# Reading the interface between a minibinder and YbeY

The starting design is a 74-residue minibinder that lays two helices across its target, the endoribonuclease YbeY from Devosiaceae.

Target sequence: MTLSVEINIENGDWPETLAPLAERVLTAALENSGFAIDGPCEISVLLTDDASQQALNREWRDKDKPTNVLSFPALDADDAIEGLLGDISLAYETLVAEADELEKPFEHHFAHLLVHGMLHVLGYDHETENEALAMEARETDIMGLLGYPDPYDGQVLLND

Starting design: GLSEKERKLFARFIEIMGESLSLFLAYVKLYYEANGGKLSEEWLKEEIEKFLGRAERITERMYRKWKKIKAEEQ

Predicted complex (target, then binder):
């Protein structure tokens, strides 16, 4: 086993089926991240509500960061990819609203945000246009391997 | 005093450990609120054990990185 995933569901109306999905998605994201894996890894996921997520966002991040997903990397750029990778937290009501707005199944959007969070934990960034394009391309590849459509298709194609 | 590399290592260690502690406290608060203002002794013991295991792993990584720094000084 390459990745151990701890799922903590603390508030929000999260379907019970999401824990196995999260394990599959995060494993695929790690294995297809473009980084060499140096040993067994572990990651924790908090599935919570918007209020709790906002409190975490205020405490640990700038107010300009998205609140739908938060990433807490425990690795630095030169670290071997093994052991504790970090933490990811998701906000339920925001994910529901975004999935509805994007006209995507909730599980598709949930999977995409987990892929996004894992890539952030591993050191991908999107502060520049080049970084954002590289990260989005990796996300799209991983989502395709999981059997999901391009997560940027409906909106990204119109913005080309 | 501490070298530049040691200072950065320990500062990063404190940041990661601080984030880990805050997440643990958030889990406790969320459970308490979701369970009518109560904490299960069994649940809390398990969460403490998880937190302590994480803290050990964070500390061990910091120690290995510190040993690498000291080896480079030889």
């Amino acid at each position: 086993m390459t990745l151990s995933v701890e799922i903590n569901i603390e508030n929000g109306d999260w379907p019970e089926t999401l824990a196995p999905l999260a394990e599959r998605v995060l494993t695929a994201a790690l294995e297809n991240s473009g980084f060499a894996i140096d040993g067994p890894c572990e990651i924790s996921v908090l599935l919570t509500d918007d209020a709790s997520q906002q409190a975490l966002n205020r405490e640990w991040r700038d107010k300009d960061k998205p609140t739908n997903v938060l990433s807490f990397p425990a690795l630095d750029a030169d670290d071997a990819i093994e052991g504790l990778l970090g933490d990811i937290s998701l906000a339920y009501e925001t994910l529901v609203a975004e999935a509805d707005e994007l006209e995507k199944p909730f599980e598709h959007h949930f999977a995409h945000l987990l892929v996004h969070g894992m890539l952030h934990v591993l050191g991908y960034d999107h502060e520049t246009e080049n970084e954002a394009l590289a990260m989005e391309a990796r996300e799209t590849d991983i989502m395709g391997l999981l059997g999901y459509p391009d997560p940027y298709d409906g909106q990204v194609l119109l913005n080309d | 005093g501490l070298s530049e590399k040691e200072r950065k290592l320990f500062a990063r260690f404190i940041e990661i450990m601080g984030e880990s502690l805050s997440l643990f406290l958030a889990y406790v608060k969320l459970y308490y609120e979701a369970n009518g203002g109560k904490l299960s002794e069994e649940w809390l013991k398990e969460e403490i054990e998880k937190f302590l295991g994480r803290a050990e792993r964070i500390t061990e990584r910091m120690y290995r990185k510190w040993k690498k720094i000291k080896a480079e000084e030889q």

All structures and outcomes here are computed by a model, and none is measured in the laboratory.

Binder helix 1 runs from the target loop around A74, past target F72 and W60, to the strand carrying N8 and E10. Helix 2 presents lysines and arginines to acidic target residues, including E6, E42, E82 and D87. Each trial edits the best binder so far, called the template, and is judged against it.

## The helices along the target's strands and loops

What does Y27I, in helix 1, do to the starting design? It is predicted to improve binding. The tyrosine rests against target N8 and L46, whereas isoleucine meets N8 and E10. Elsewhere, binder S22 gains a hydrogen bond to target W60, and binder L30 loses touch with target L46. The smaller side chain may let the helix settle differently against the strands. Y27I joins the template.

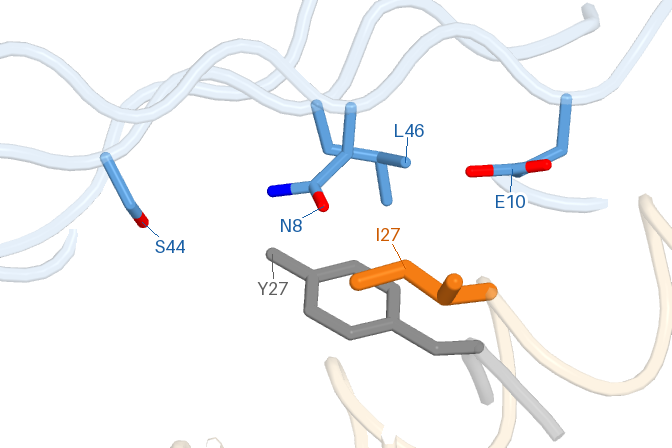
Y27I beside target N8, E10, S44 and L46, with the old side chain gray, the new one orange and target residues blue. In every panel, a dashed line is a polar contact in that particular model; the discussion ignores those that don't recur across predictions.

How does helix 2 respond to K50I together with R61Y? By the model, the variant is far less likely to bind. Binder K50 normally forms a salt bridge with target E6, and binder R61 hydrogen-bonds to the target backbone at A74, E82 and L84. With both replaced, the binder cannot be placed reliably. Losing these polar links is a plausible cause, though neither edit can be blamed alone. Both are dropped.

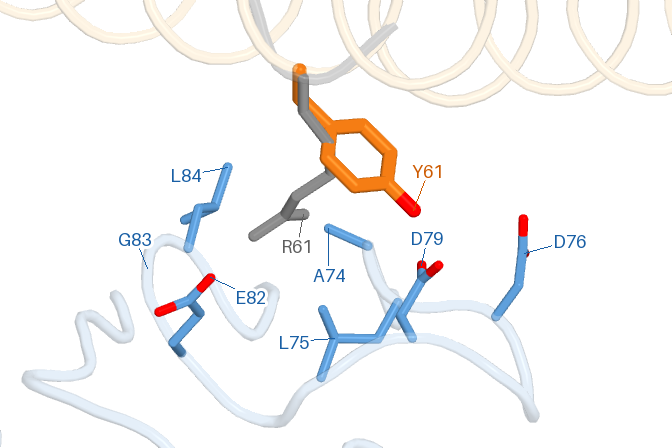
R61Y, laid onto the earlier design's pose, near target A74, D76, E82 and L84.

What about a positive charge late in helix 1, through L30K? Predicted binding stays about the same. Like leucine, lysine lies against target E10, and it adds a salt bridge to target D49. Surface charge pairs often repay little more than the cost of shedding water, which may apply here. The template keeps L30.

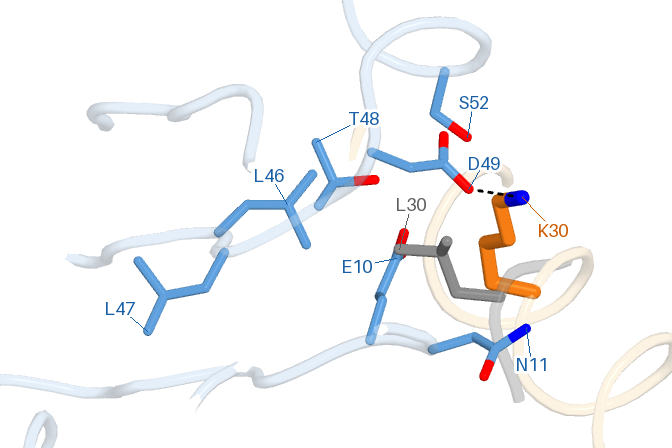
L30K with target E10, N11, D49 and S52.

## Around target W60 and the interface margins

How does S22I fare, midway along helix 1? It underperforms in silico by a wide margin. Serine hydrogen-bonds to target E59 and W60, while isoleucine touches W60 but can form neither bond. Binder E19 also loses its salt bridge to target R61, and binder L23 its contact with target F72, although binder L30 regains target L46. The site seems to prefer a small polar group to a bulkier hydrocarbon, and S22 stays.

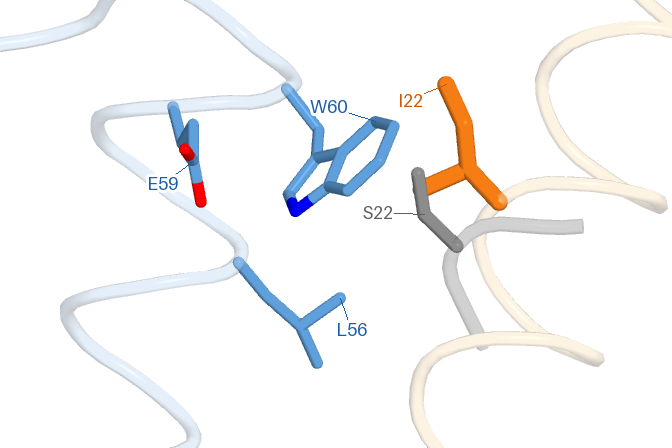
S22I beside target L56, E59 and W60.

What follows from pairing A34T in helix 1 with R57V in helix 2? The pair is predicted to impair binding severely and is set aside. In the template, A34 only grazes target E10 and N11, while R57 forms a salt bridge with target E42. The variant has no dependable modelled placement to compare. Threonine and valine both branch near the backbone and tend to disfavor helices, but this trial cannot separate their effects.

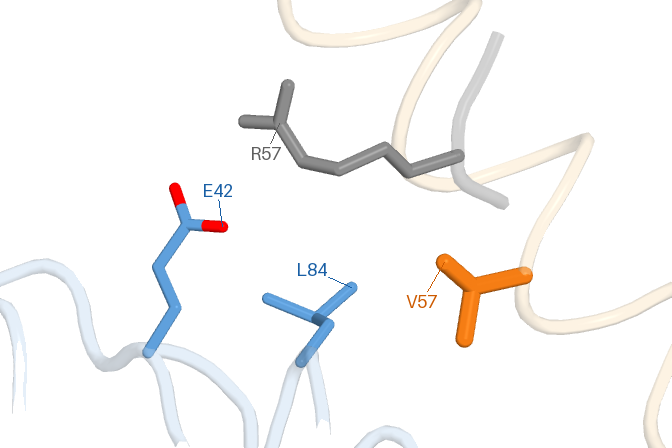
R57V with target E42 and L84.

Does the charge reversal E46K matter in helix 2? It leaves the design less likely to bind, by the model. Neither side chain makes a lasting contact with the target, so the contacts do not explain the result. The template retains E46.

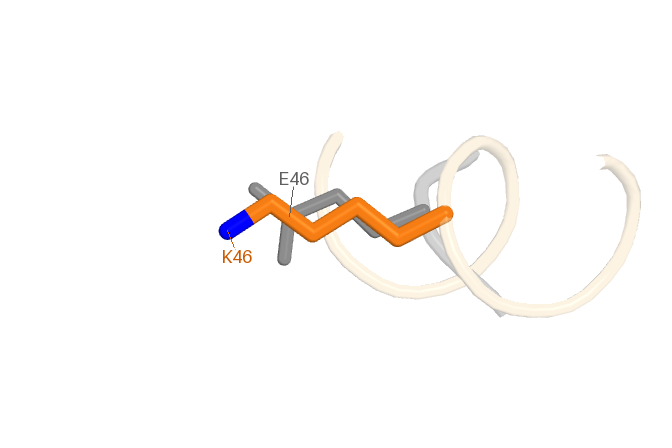
E46K, with no target residue close enough to be drawn.

What happens when helix 1 takes both I27E and L30I? The variant underperforms in silico. Glutamate at binder position 27 still touches target N8, but puts a negative charge near target E10, where isoleucine offered a neutral surface. Binder I30 keeps the E10 contact and also reaches target N11 and S52. Repulsion between the glutamates is a reasonable suspect, although L30I may contribute. Neither edit is kept.

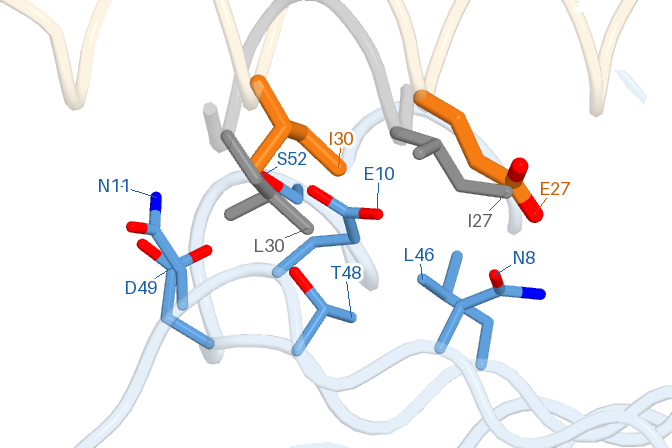
L30I and I27E near target N8, E10, N11 and S52.

## The contact face of helix 1

How does I16R, earlier in helix 1, affect the design? It is predicted to impair binding greatly. Isoleucine sits against A74 in a target loop, and with arginine the model finds no convincing arrangement for the complex. A long, charged side chain probably fits poorly against this small nonpolar residue. The template keeps I16.

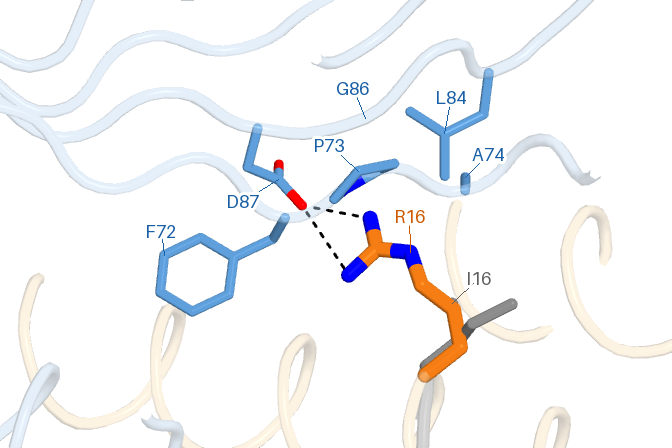
I16R among target F72, P73, A74 and L84.

What comes of combining E19I and Y31R on the same helix? This variant outperforms the template in silico. Binder I19 gives up glutamate's salt bridge to target R61 but stays against target W60 and F72, aromatic rings that suit a hydrophobic neighbor. Binder R31 forms a salt bridge with target E10, which the tyrosine hardly reached. Meanwhile, binder L23 loses contact with target F72. Either edit or both could account for the gain, and they enter the template together.

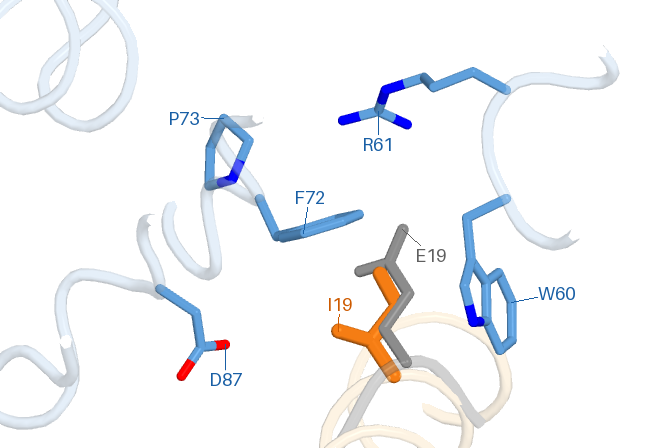
E19I beside target W60, R61 and F72.

What is the effect of a larger side chain in helix 1, through A26L? By the model, the design becomes more likely to bind. Alanine has no consistent target contact, whereas leucine reaches S52 and L56 on a target helix. It appears to fill unused space with nonpolar surface while remaining a good helix former. A26L is carried forward.

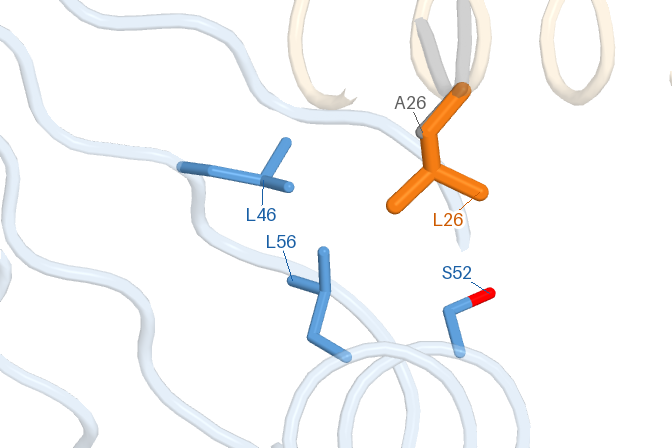
A26L with target L46, S52 and L56.

## The binder's loop and helix 2

Does K38S, in the loop between the binder's helices, make a difference? The prediction hardly moves. Neither lysine nor serine engages the target steadily, as expected of a position outside the interface. The template is unchanged.

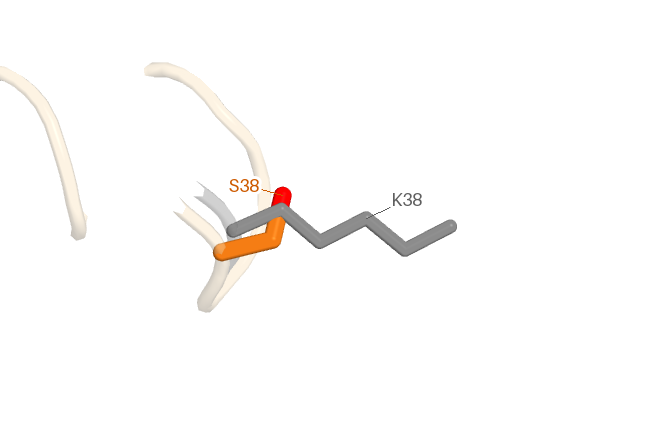
K38S, with no target residue within drawing range.

How does helix 2 fare with R54A and R57S? It performs about as well as the template in silico. The salt bridges to target D87 and E42 disappear, and binder A54 only brushes target L84. However, binder S57 hydrogen-bonds to the L84 backbone, binder E47 trades its closeness to target E6 for a hydrogen bond with target N8, and binder R61 and K65 add contacts with target L75 and D79, respectively. These gains may offset the losses. The template keeps both arginines.

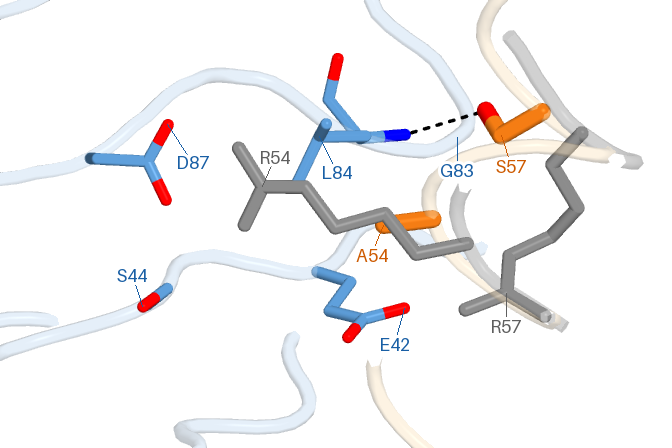
R54A and R57S near target E42, S44, L84 and D87.

## Beside target W60 and L84

What does an aromatic ring bring to helix 1, as G18F? Predicted binding is essentially unchanged. Phenylalanine leans on target W60, which glycine scarcely meets, but binder S22 loses its hydrogen bond to that tryptophan. One interaction may simply replace the other, and the edit is not adopted.

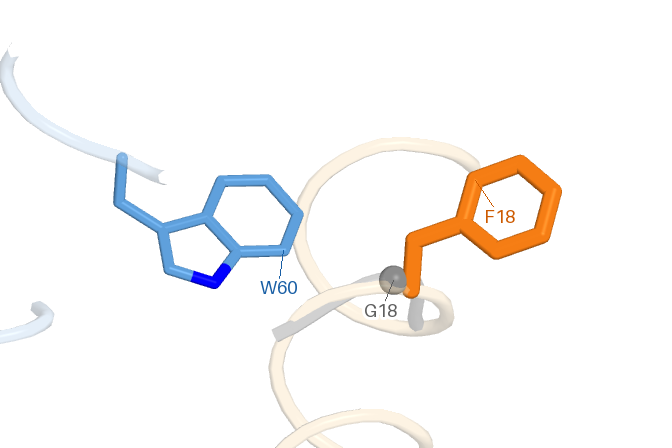
G18F beside target W60.

And S22T, one turn farther along the helix? The model finds it about equally likely to bind. Threonine keeps the contact and hydrogen bond with target W60 while losing the bond to target E59. Set against S22I, this suggests that having a hydroxyl matters more than keeping every partner. The template retains serine.

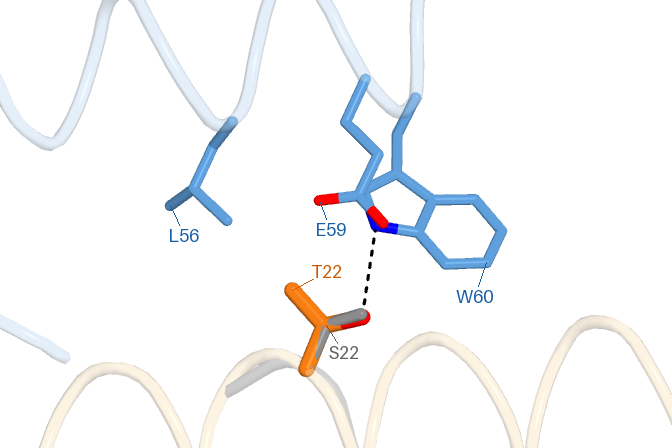
S22T with target L56, E59 and W60.

How does G18L compare with the template's glycine? The two are roughly level in silico. Leucine rests against target W60, this time sparing the hydrogen bond from binder S22, and binder K65 adds contact with target D79. As neither leucine nor phenylalanine helps, covering W60 from this position seems to be worth little. Binder G18 remains.

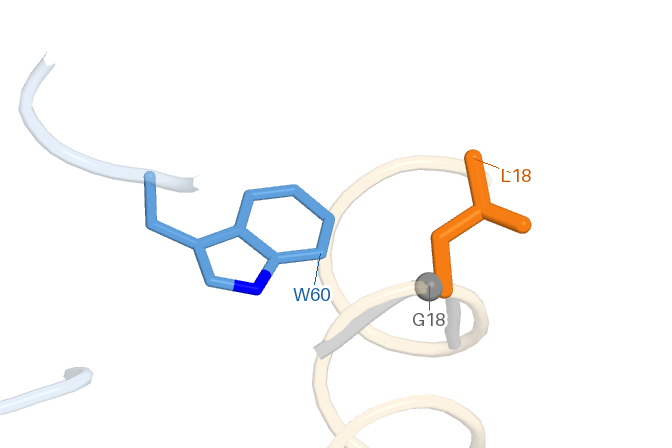
G18L beside target W60.

What do E47N and R57H do together in helix 2? They leave predicted binding about where it was. Binder N47 removes a negative charge near target E6 and lightly touches target N8. Binder H57 exchanges the salt bridge with target E42 for contact with target L84 and a hydrogen bond to its backbone. Binder S22 also loses its bond to target W60. Again binder R57 looks replaceable, at least alongside another edit and when its successor engages L84. Neither edit is adopted.

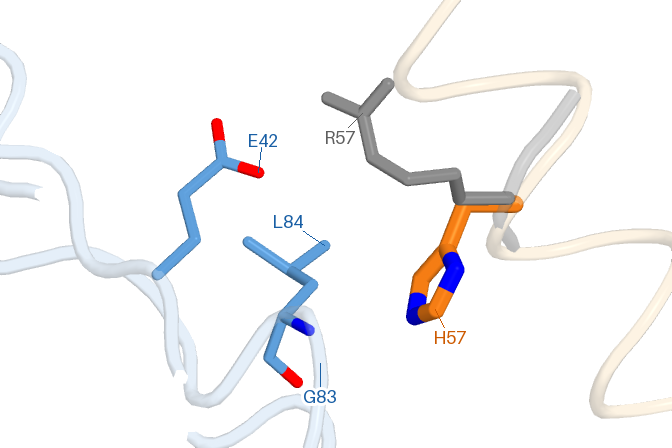
R57H with target E42, G83 and L84.

## The whole interface

The best design in the series carries E19I, A26L, Y27I and Y31R. It far outperforms the starting design in silico, and its interface is modelled with confidence.

Final design: GLSEKERKLFARFIEIMGISLSLFLLIVKLRYEANGGKLSEEWLKEEIEKFLGRAERITERMYRKWKKIKAEEQ

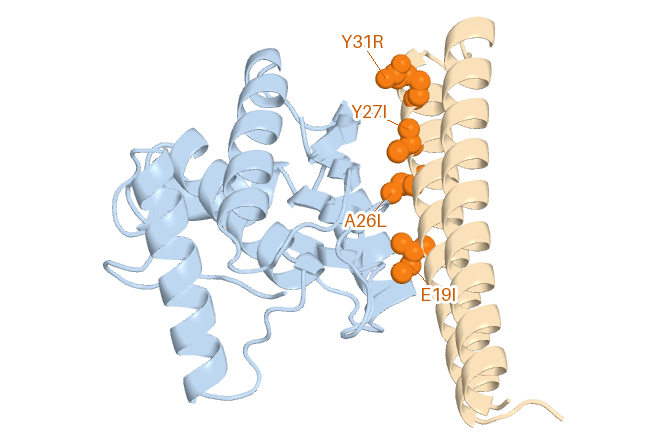
The final complex, with the target pale blue, the binder pale orange and the side chains that differ from the start as orange spheres.

On binder helix 1, the predictions favor a hydrophobic stripe: I16 against target A74, I19 against target W60 and F72, L23 and L26 against target L56, and I27 against target N8, E10 and L46. Polar residues complete this face, with a small hydroxyl side chain at position 22 beside target W60, and binder R31 paired with target E10. Binder R12 holds the target loop around D76, although it, like L23, is never varied.

On helix 2, the favored design sets positive charges against the target's acidic surface. Binder K50, facing target E6, and binder R61, bonded to the target's loop backbone, are safest retained, since replacing them together is very costly in the model. Binder R54 and R57 appear more forgiving.

The predictions argue against arginine at binder position 16, isoleucine at 22 and lysine at 46, and against the pairs I27E with L30I and A34T with R57V. They give no reward for extra bulk at 18 or a salt bridge from 30. What they favor is nonpolar bulk along the stripe, as at position 26, with a hydroxyl kept at 22.